Interviewer: What is the target?

Designer: It is a rhodanese domain-containing protein from Thermodesulfobacteriota, possibly just one domain of the full protein. The site spans helices and loops, mixing hydrophobic side chains with polar and charged ones.

Interviewer: The target sequence is MLRIISSFVGLLISVLPGHAEDDVNIIDIVQTDRLLQDGAVFIDNRLEQKFFLGHIKGAVNLPFFVENDPGNKMTRENLFKAIGDKETVVFYCTGNQRAYHALKQAKQWGVSAEMYWYKNGFEEWKMLKKKIVD

The starting binder is QSKLLRKFRRLSRKFLRHLKNGEHAQAEEVAREFRAFLASVYSEEELSPEEKKLFDEFFSLYDEYYDEYLEQLEAQAAEEAEEEQ

Here is the predicted structure of the unmutated complex.
């Protein structure tokens, strides 16, 4: 019984990596820059200290942590306020998974805006010398 | 300063140890202390190039561990949802 349950849960989790990303619109740097110029809302899920050192122009910093972390600013209230009546929102972080998790949380809250994940994140943006503000 | 770097290393090791051990309440307490420490000292004028490099390296490791932690929590939540049937 324990072996069967463990194998079943492990198999489901390990064979569904595409499921974790199938419900998310992933964009590259060209698409991201286009959405920025078109006035999409940008949500920066990085630590505040990283944001102060540089970020995408106009981004709103909503650091993503677990719900009961006092540093978590990626809350339903803050996100809905940042989006307002805009129809498009882009989530990004350094280039790892933090923004993906924030985006999935936003889907659970029922965000109606089109949601995009700039997966390669600020590391790529900086590396390709795109405009950075502080 | 070596005092700044010693405190940085102590807090980062303590934080990462708690995360790795699944001791989330303790990790949150250390994280709060660590972020307050960083807010008090992390400015362009107060950090040497060596200190900035060490902080950047820690943030990279921190992000990687935090990604794994979030994936673990999501997997646990998905498992609990399946058990409701």
């Amino acid at each position: 019984m324990l072996r069967i349950i463990s194998s079943f849960v492990g198999l489901l989790i390990s064979v569904l990596p595409g499921h974790a990303e199938d419900d998310v619109n992933i964009i590259d740097i060209v698409q991201t820059d286009r959405l920025l110029q078109d006035g999409a809302v940008f949500i920066d899920n990085r630590l505040e200290q990283k944001f102060f050192l540089g970020h995408i122009k106009g981004a709103v910093n909503l650091p993503f942590f677990v719900e009961n972390d006092p540093g978590n600013k990626m809350t339903r209230e803050n996100l809905f306020k940042a989006i307002g009546d805009k129809e498009t929102v882009v989530f990004y972080c350094t280039g790892n998974q933090r923004a993906y998790h924030a985006l999935k949380q936003a889907k659970q809250w029922g965000v109606s805006a089109e949601m995009y994940w700039y997966k390669n994140g600020f590391e790529e943006w900086k590396m390709l010398k795109k405009k950075i503000v502080d | 300063q070596s005092k700044l770097l010693r405190k940085f290393r102590r807090l980062s090791r303590k934080f990462l140890r708690h995360l790795k051990n699944g001791e989330h309440a303790q990790a949150e307490e250390v994280a709060r202390e660590f972020r307050a420490f960083l807010a008090s000292v992390y400015s362009e004028e107060e950090l040497s190039p060596e200190e900035k490099k060490l902080f950047d390296e820690f943030f990279s490791l921190y992000d990687e561990y935090y990604d794994e932690y979030l994936e673990q929590l999501e997997a646990q939540a998905a498992e609990e949802a399946e058990e409701e049937q």

How do they meet?

Designer: Through the binder's second and third helices. Binder Y42 lies against target Q49 and L53, while binder F59, Y62, Y66 and L70 cover a stretch including target L47, F64 and F65. Binder R35, D63 and E74 form salt bridges with target D69, R98 and K104, respectively. All structures and binding effects here are computed by a model, not measured in a laboratory.

Interviewer: Each mutant is compared with the baseline, the best design so far. What happens with Y to F at position 42 and S to D at position 60?

Designer: Predicted binding is improved. Without the hydroxyl, the ring at 42 keeps target Q49 and L53 and adds F52. Serine 60 has no stable partner, whereas aspartate forms a salt bridge with target K50. Either swap could be responsible, and both enter the baseline.

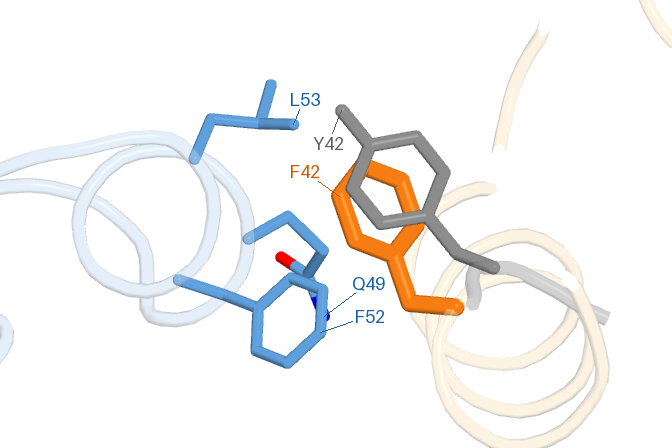
Y to F at position 42, with the old side chain gray, the new one orange, and target Q49, F52 and L53 blue. In every panel, a dashed line is a polar contact in that particular model; the description keeps to bonds found in a majority of the models.

Interviewer: And E to N at position 71?

Designer: That is a predicted gain, and it carries forward. The glutamate makes no lasting contact, but the shorter, neutral asparagine hydrogen-bonds to target H101. Elsewhere, binder D56 picks up target K50 and K126, while binder D63 lets go of K50 and T94, so the benefit may extend beyond the new bond.

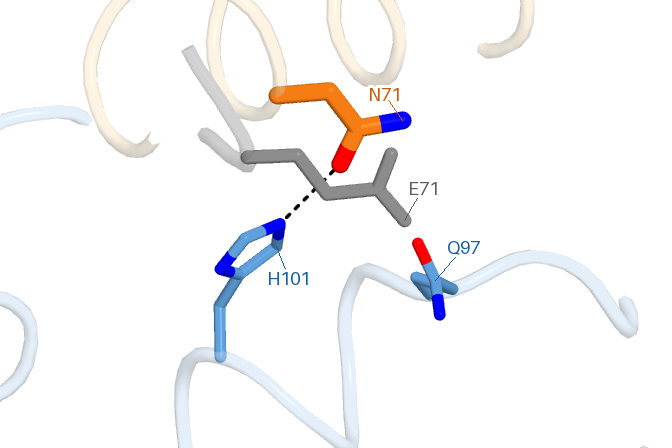
E to N at position 71 beside target Q97 and H101, with the old binder overlaid on the new pose.

Interviewer: What about L to Y at position 70 with E to N at position 74?

Designer: Predicted binding is sharply reduced. In the baseline, L70 nestles against target F64 and H101, and E74 pairs with target K104. The mutant cannot be placed reliably, so added bulk and lost charge are only possible explanations.

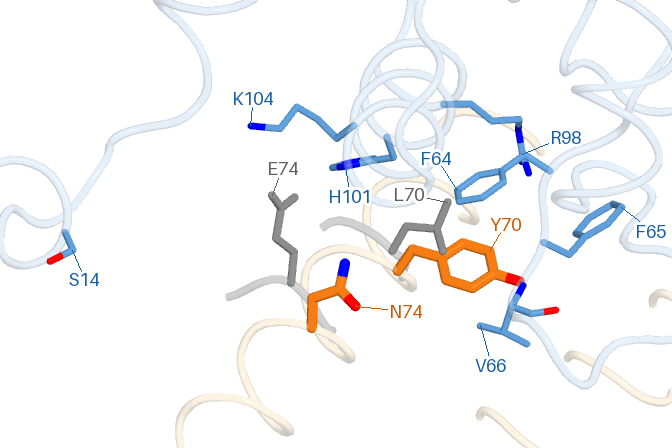
L to Y at position 70 and E to N at position 74, near target F64, H101 and K104.

Interviewer: Suppose we take D to L at position 60 and E to I at position 74.

Designer: The result is a large predicted loss, with no trustworthy arrangement of the complex. Both swaps replace an acid with a hydrocarbon side chain, which cannot form the salt bridge to target K50 or K104. That is a plausible cause.

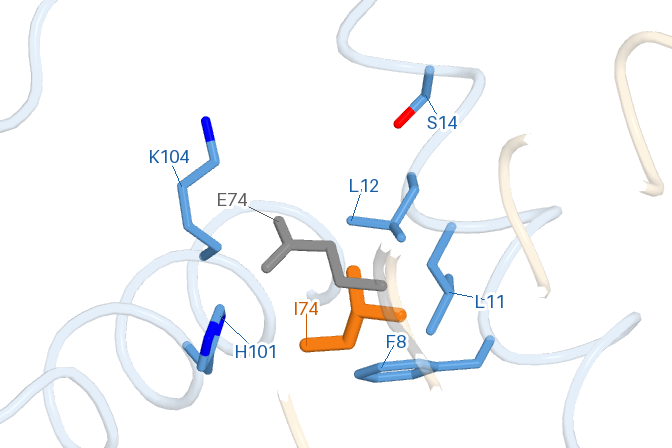
E to I at position 74, with target residues including H101 and K104.

Interviewer: How do R to Q at position 32 and F to M at position 59 fare?

Designer: The pair is computed to be favorable and joins the baseline. Glutamine keeps the arginine's contact with target D69 and adds P70, and binder E28 now touches D69 too. Methionine meets the same target residues as phenylalanine, L47, Q49 and K50. Its flexible chain may fit them better, but neither swap is tested alone.

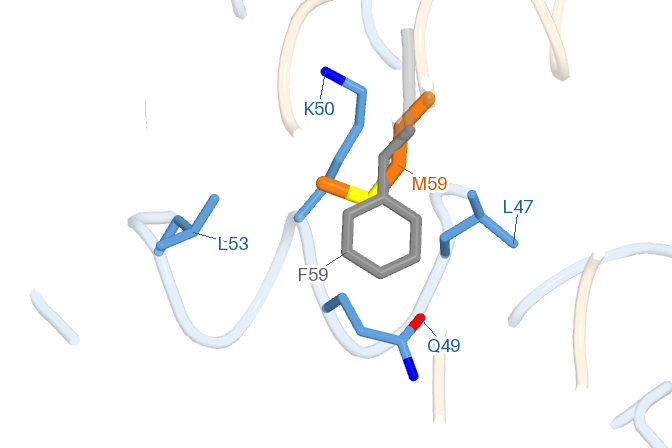
F to M at position 59 among target L47, Q49, K50 and L53.

Interviewer: What about L to Y at position 70, this time with E to L at position 80?

Designer: Predicted binding is reduced. Neither residue at 80 engages the target. Tyrosine 70 retains target F64 and H101 and adds V66, yet binder D67 loses its salt bridge to target R98, and binder E28 and Q32 leave target D69. The larger ring may unsettle the fit.

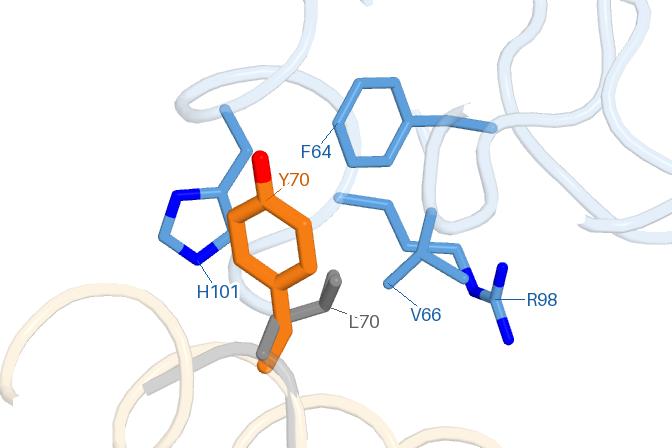
L to Y at position 70 beside target F64, V66, R98 and H101.

Interviewer: Take R to Y at position 35 and Y to I at position 69.

Designer: These are computed to be strongly unfavorable. Binder R35 rests on target L47 and F65 while pairing with target D69, and binder Y69 leans on target V66. The mutant's placement is uncertain, but tyrosine cannot supply arginine's charge, and isoleucine has less reach than a ring.

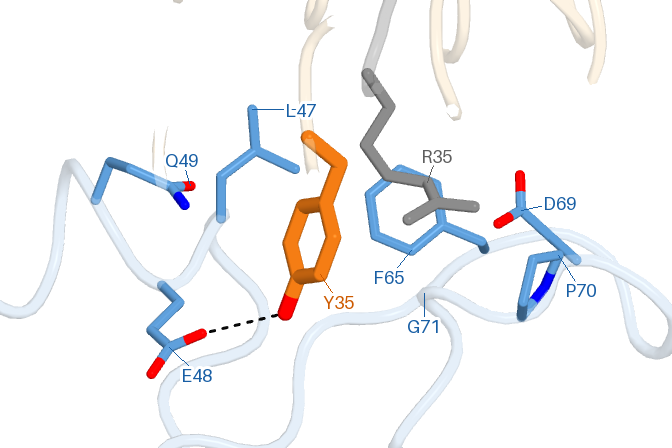
R to Y at position 35, near target L47, F65 and D69.

Interviewer: What does H to F at position 24 do?

Designer: It gives a predicted loss. Neither side chain holds on to the target, yet the binder shifts, and its E28 and Q32 come away from the target loop at D69 and P70. The contacts do not explain why this swap moves it.

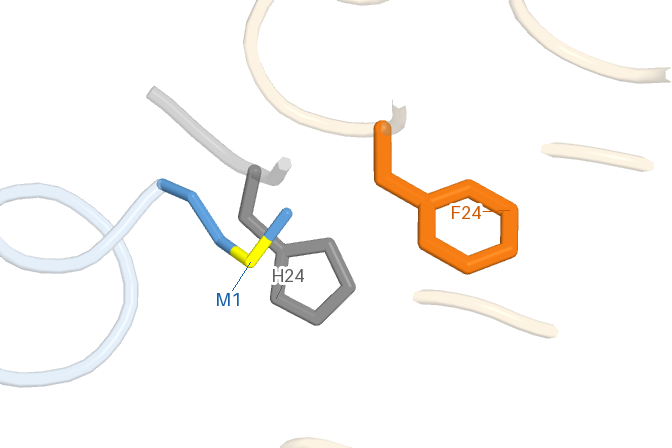
H to F at position 24 with target M1, the old binder superimposed on the new pose.

Interviewer: And E to Y at position 64 with D to Y at position 67?

Designer: Predicted binding is greatly reduced. Binder E64 only grazes target N96, and its replacement finds no partner. Binder D67 hydrogen-bonds to the backbone of target Q97 and pairs with R98, whereas tyrosine merely rests against Q97. Losing that compact, charged anchor seems the likelier cause.

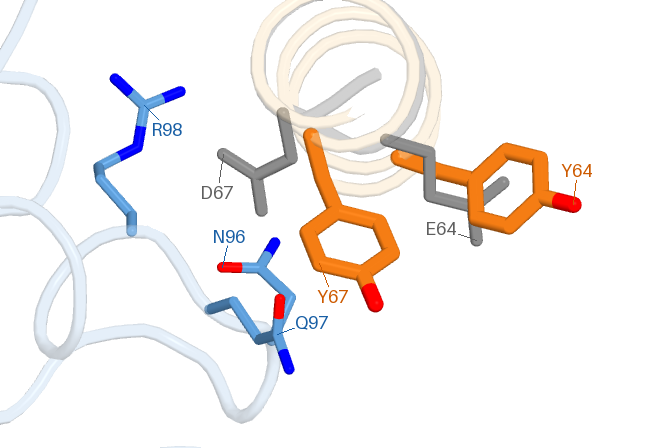
E to Y at position 64 and D to Y at position 67, facing target N96, Q97 and R98.

Interviewer: How about Q to N at position 32 and M to L at position 59?

Designer: Together they bring a large predicted loss. Asparagine, one carbon shorter, no longer reaches target D69 or P70. Leucine keeps target Q49 and K50 but misses L47, which both methionine and phenylalanine touch. The binder also shifts, suggesting that reach matters even between chemically similar residues.

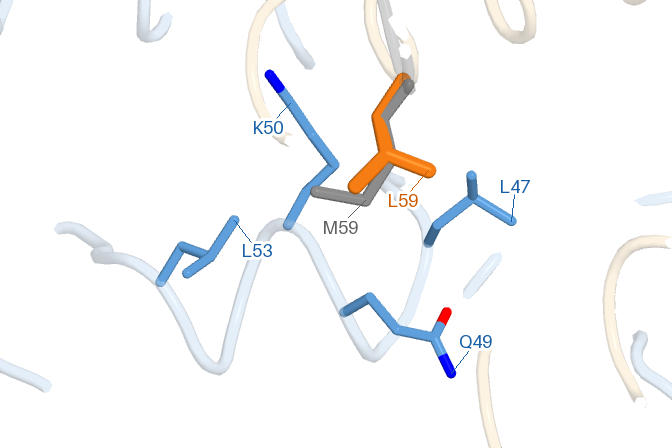
M to L at position 59 among target L47, Q49, K50 and L53.

Interviewer: What comes of E to K at position 28 and D to V at position 56?

Designer: The combination is computed to be unfavorable. Lysine removes a like-charge pairing with target D69 but makes no stable contact itself. Valine gives up the salt bridges to target K50 and K126 and only brushes L53. The binder moves, and its D63 picks up K50, apparently without making up the difference.

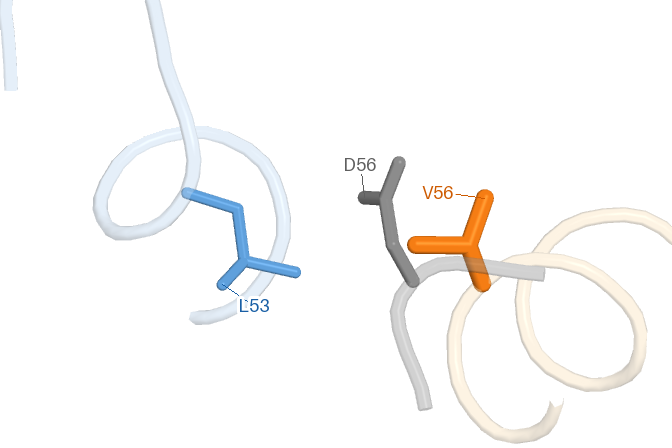
D to V at position 56 beside target L53, with the old binder overlaid on the new pose.

Interviewer: Consider E to A at position 28 and F to K at position 42.

Designer: Predicted binding is much reduced. Alanine loses contact with target D69. Lysine touches target F52 but abandons Q49 and L53, which the ring covers. A flexible, charged chain is probably a poor cover for this largely hydrophobic patch.

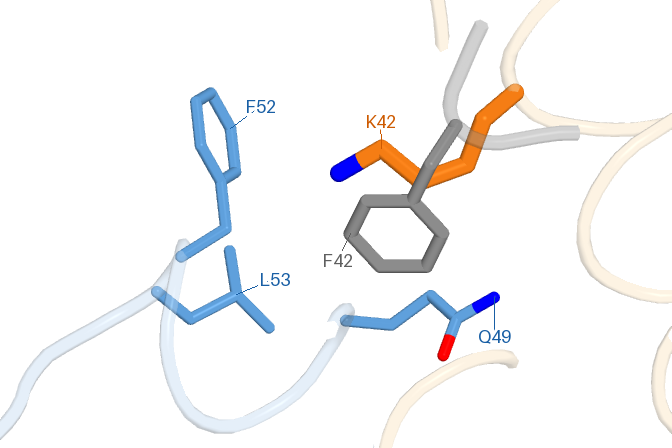
F to K at position 42 beside target Q49, F52 and L53.

Interviewer: And F to T at position 42 with D to Q at position 63?

Designer: That is a steep predicted loss, and the model cannot settle on a convincing complex. Threonine is presumably too small to span target Q49 and L53, and glutamine lacks the charge that pairs binder D63 with target R98. Their shares cannot be separated.

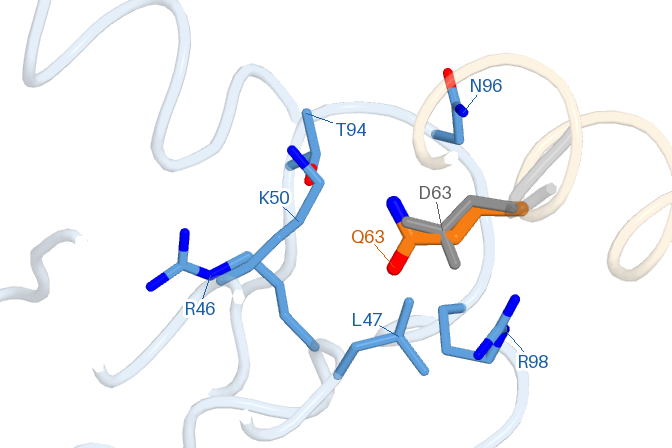
D to Q at position 63 near target K50, T94 and R98, with the mutant overlaid on the earlier design's pose.

Interviewer: What about F to H at position 58 and L to E at position 61?

Designer: Predicted binding is improved, and both swaps enter the baseline. Neither position engages the target before or after, and binder Y62 actually loses target L47 and F65, so the contacts offer no explanation. More polar side chains may suit this part of the binder, but that is a guess.

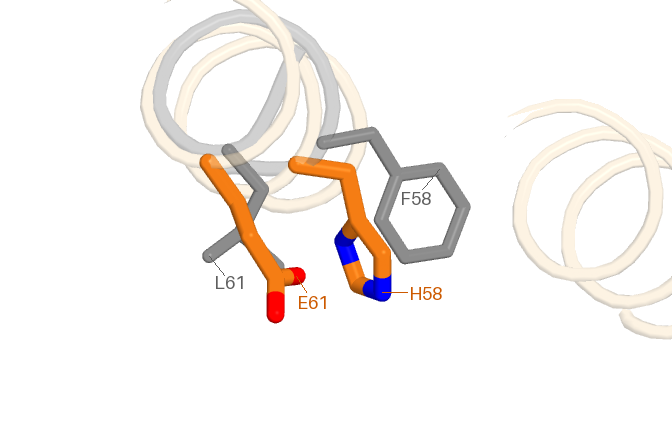
F to H at position 58 and L to E at position 61, with no target residue near enough to draw.

Interviewer: How does D to T at position 56 with D to S at position 60 turn out?

Designer: There is a predicted loss. Threonine only skims target K50 and L53, giving up the salt bridges to K50 and K126. Serine hydrogen-bonds to K50 where aspartate offers a charge. Although binder D63 steps in to pair with K50, these lysines seem better served by acids at 56 and 60.

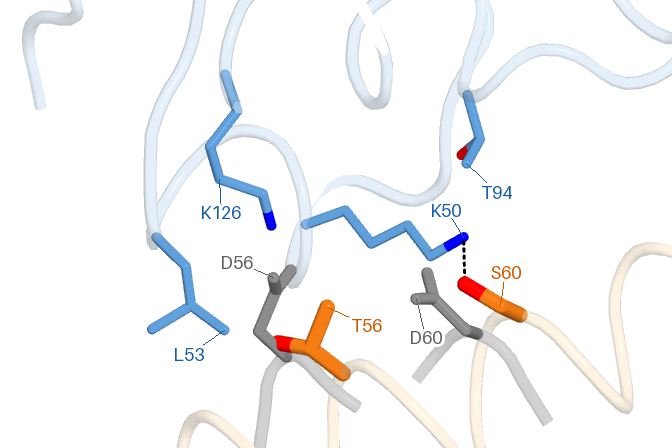
D to T at position 56 and D to S at position 60, near target K50, L53 and K126.

Interviewer: What of F to H at position 42 and E to L at position 74?

Designer: The mutant is computed to be highly unfavorable. Histidine's smaller, more polar ring hardly meets target Q49 and F52 and loses L53. Leucine sits against target H101 but supplies neither the hydrogen bond to it nor the salt bridge to K104. Both ends of the interface probably suffer.

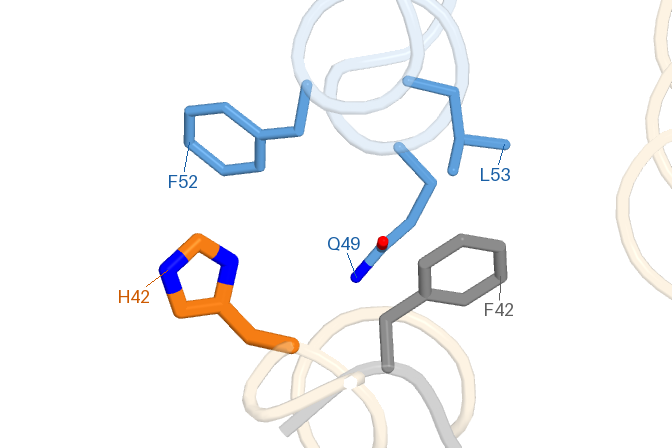
F to H at position 42 beside target Q49, F52 and L53.

Interviewer: Take D to Y at position 67 with L to W at position 70.

Designer: Predicted binding is substantially reduced. Tyrosine touches target N96 and Q97 and hydrogen-bonds to Q97, but the salt bridge to R98 disappears. Tryptophan spreads over target F64, F65, V66 and R98 while leaving H101. The added packing apparently cannot replace those specific pairings.

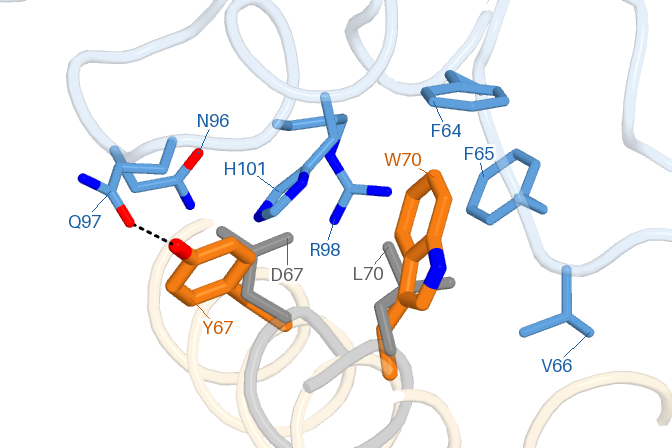
D to Y at position 67 and L to W at position 70, near target F64, F65, Q97, R98 and H101.

Interviewer: And E to D at position 28 with F to I at position 42?

Designer: A large predicted loss follows. Aspartate keeps the like charge near target D69 but loses the packing. Isoleucine retains only target Q49, and binder K52 and D56 also part from target L53. Hydrophobicity alone seems insufficient at 42, where a broad ring appears to fit better.

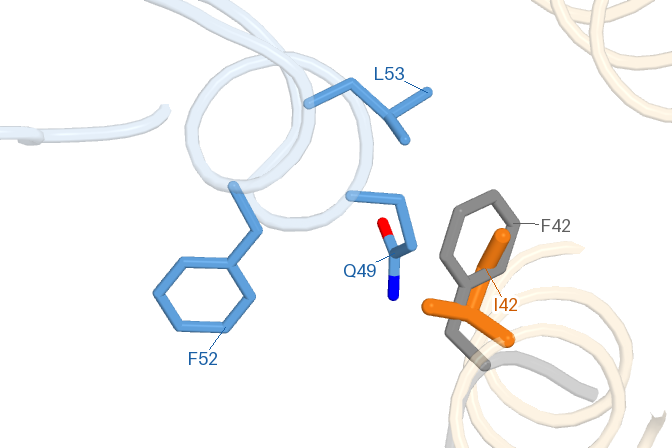
F to I at position 42 beside target Q49, F52 and L53.

Interviewer: Which design is best overall?

Designer: The baseline carrying Q32, F42, H58, M59, D60, E61 and N71. Its predicted binding is greatly improved over the start, and its interface is modelled with confidence. Its sequence is QSKLLRKFRRLSRKFLRHLKNGEHAQAEEVAQEFRAFLASVFSEEELSPEEKKLFDEHMDEYDEYYDEYLNQLEAQAAEEAEEEQ

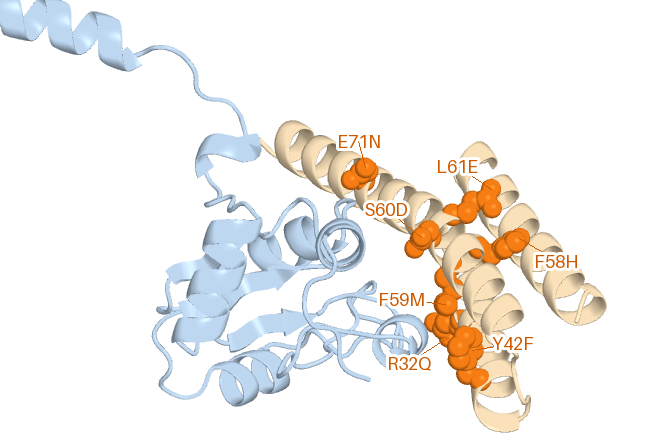
The final complex, with the target pale blue, the binder pale orange, and side chains that differ from the start as orange spheres.

Interviewer: So what does this target want from a binder?

Designer: The predictions favor well-sized hydrophobic side chains alongside acids that meet the target's positive charges. For packing, that means phenylalanine at binder position 42 over target Q49, F52 and L53, methionine at 59 reaching target L47, and leucine at 70 against target F64 and H101. Binder Y66 and Y69 add contacts around target F65 and V66, though Y66 is never varied.

For charge, they favor aspartates at 56 and 60 facing target K50, with 56 also reaching K126, aspartates at 63 and 67 facing target R98, and glutamate at 74 facing target K104. Binder N71 hydrogen-bonds to target H101, while binder Q32 and R35 hold the loop around target D69.

They disfavor removing those acids or R35, putting a small, polar or non-aromatic residue at 42, shortening 32 and 59, or placing bulky rings at 67 and 70. Away from the interface, they lean toward polar residues at 24, 58 and 61. Most swaps come in pairs, so these preferences are largely inferred from combinations.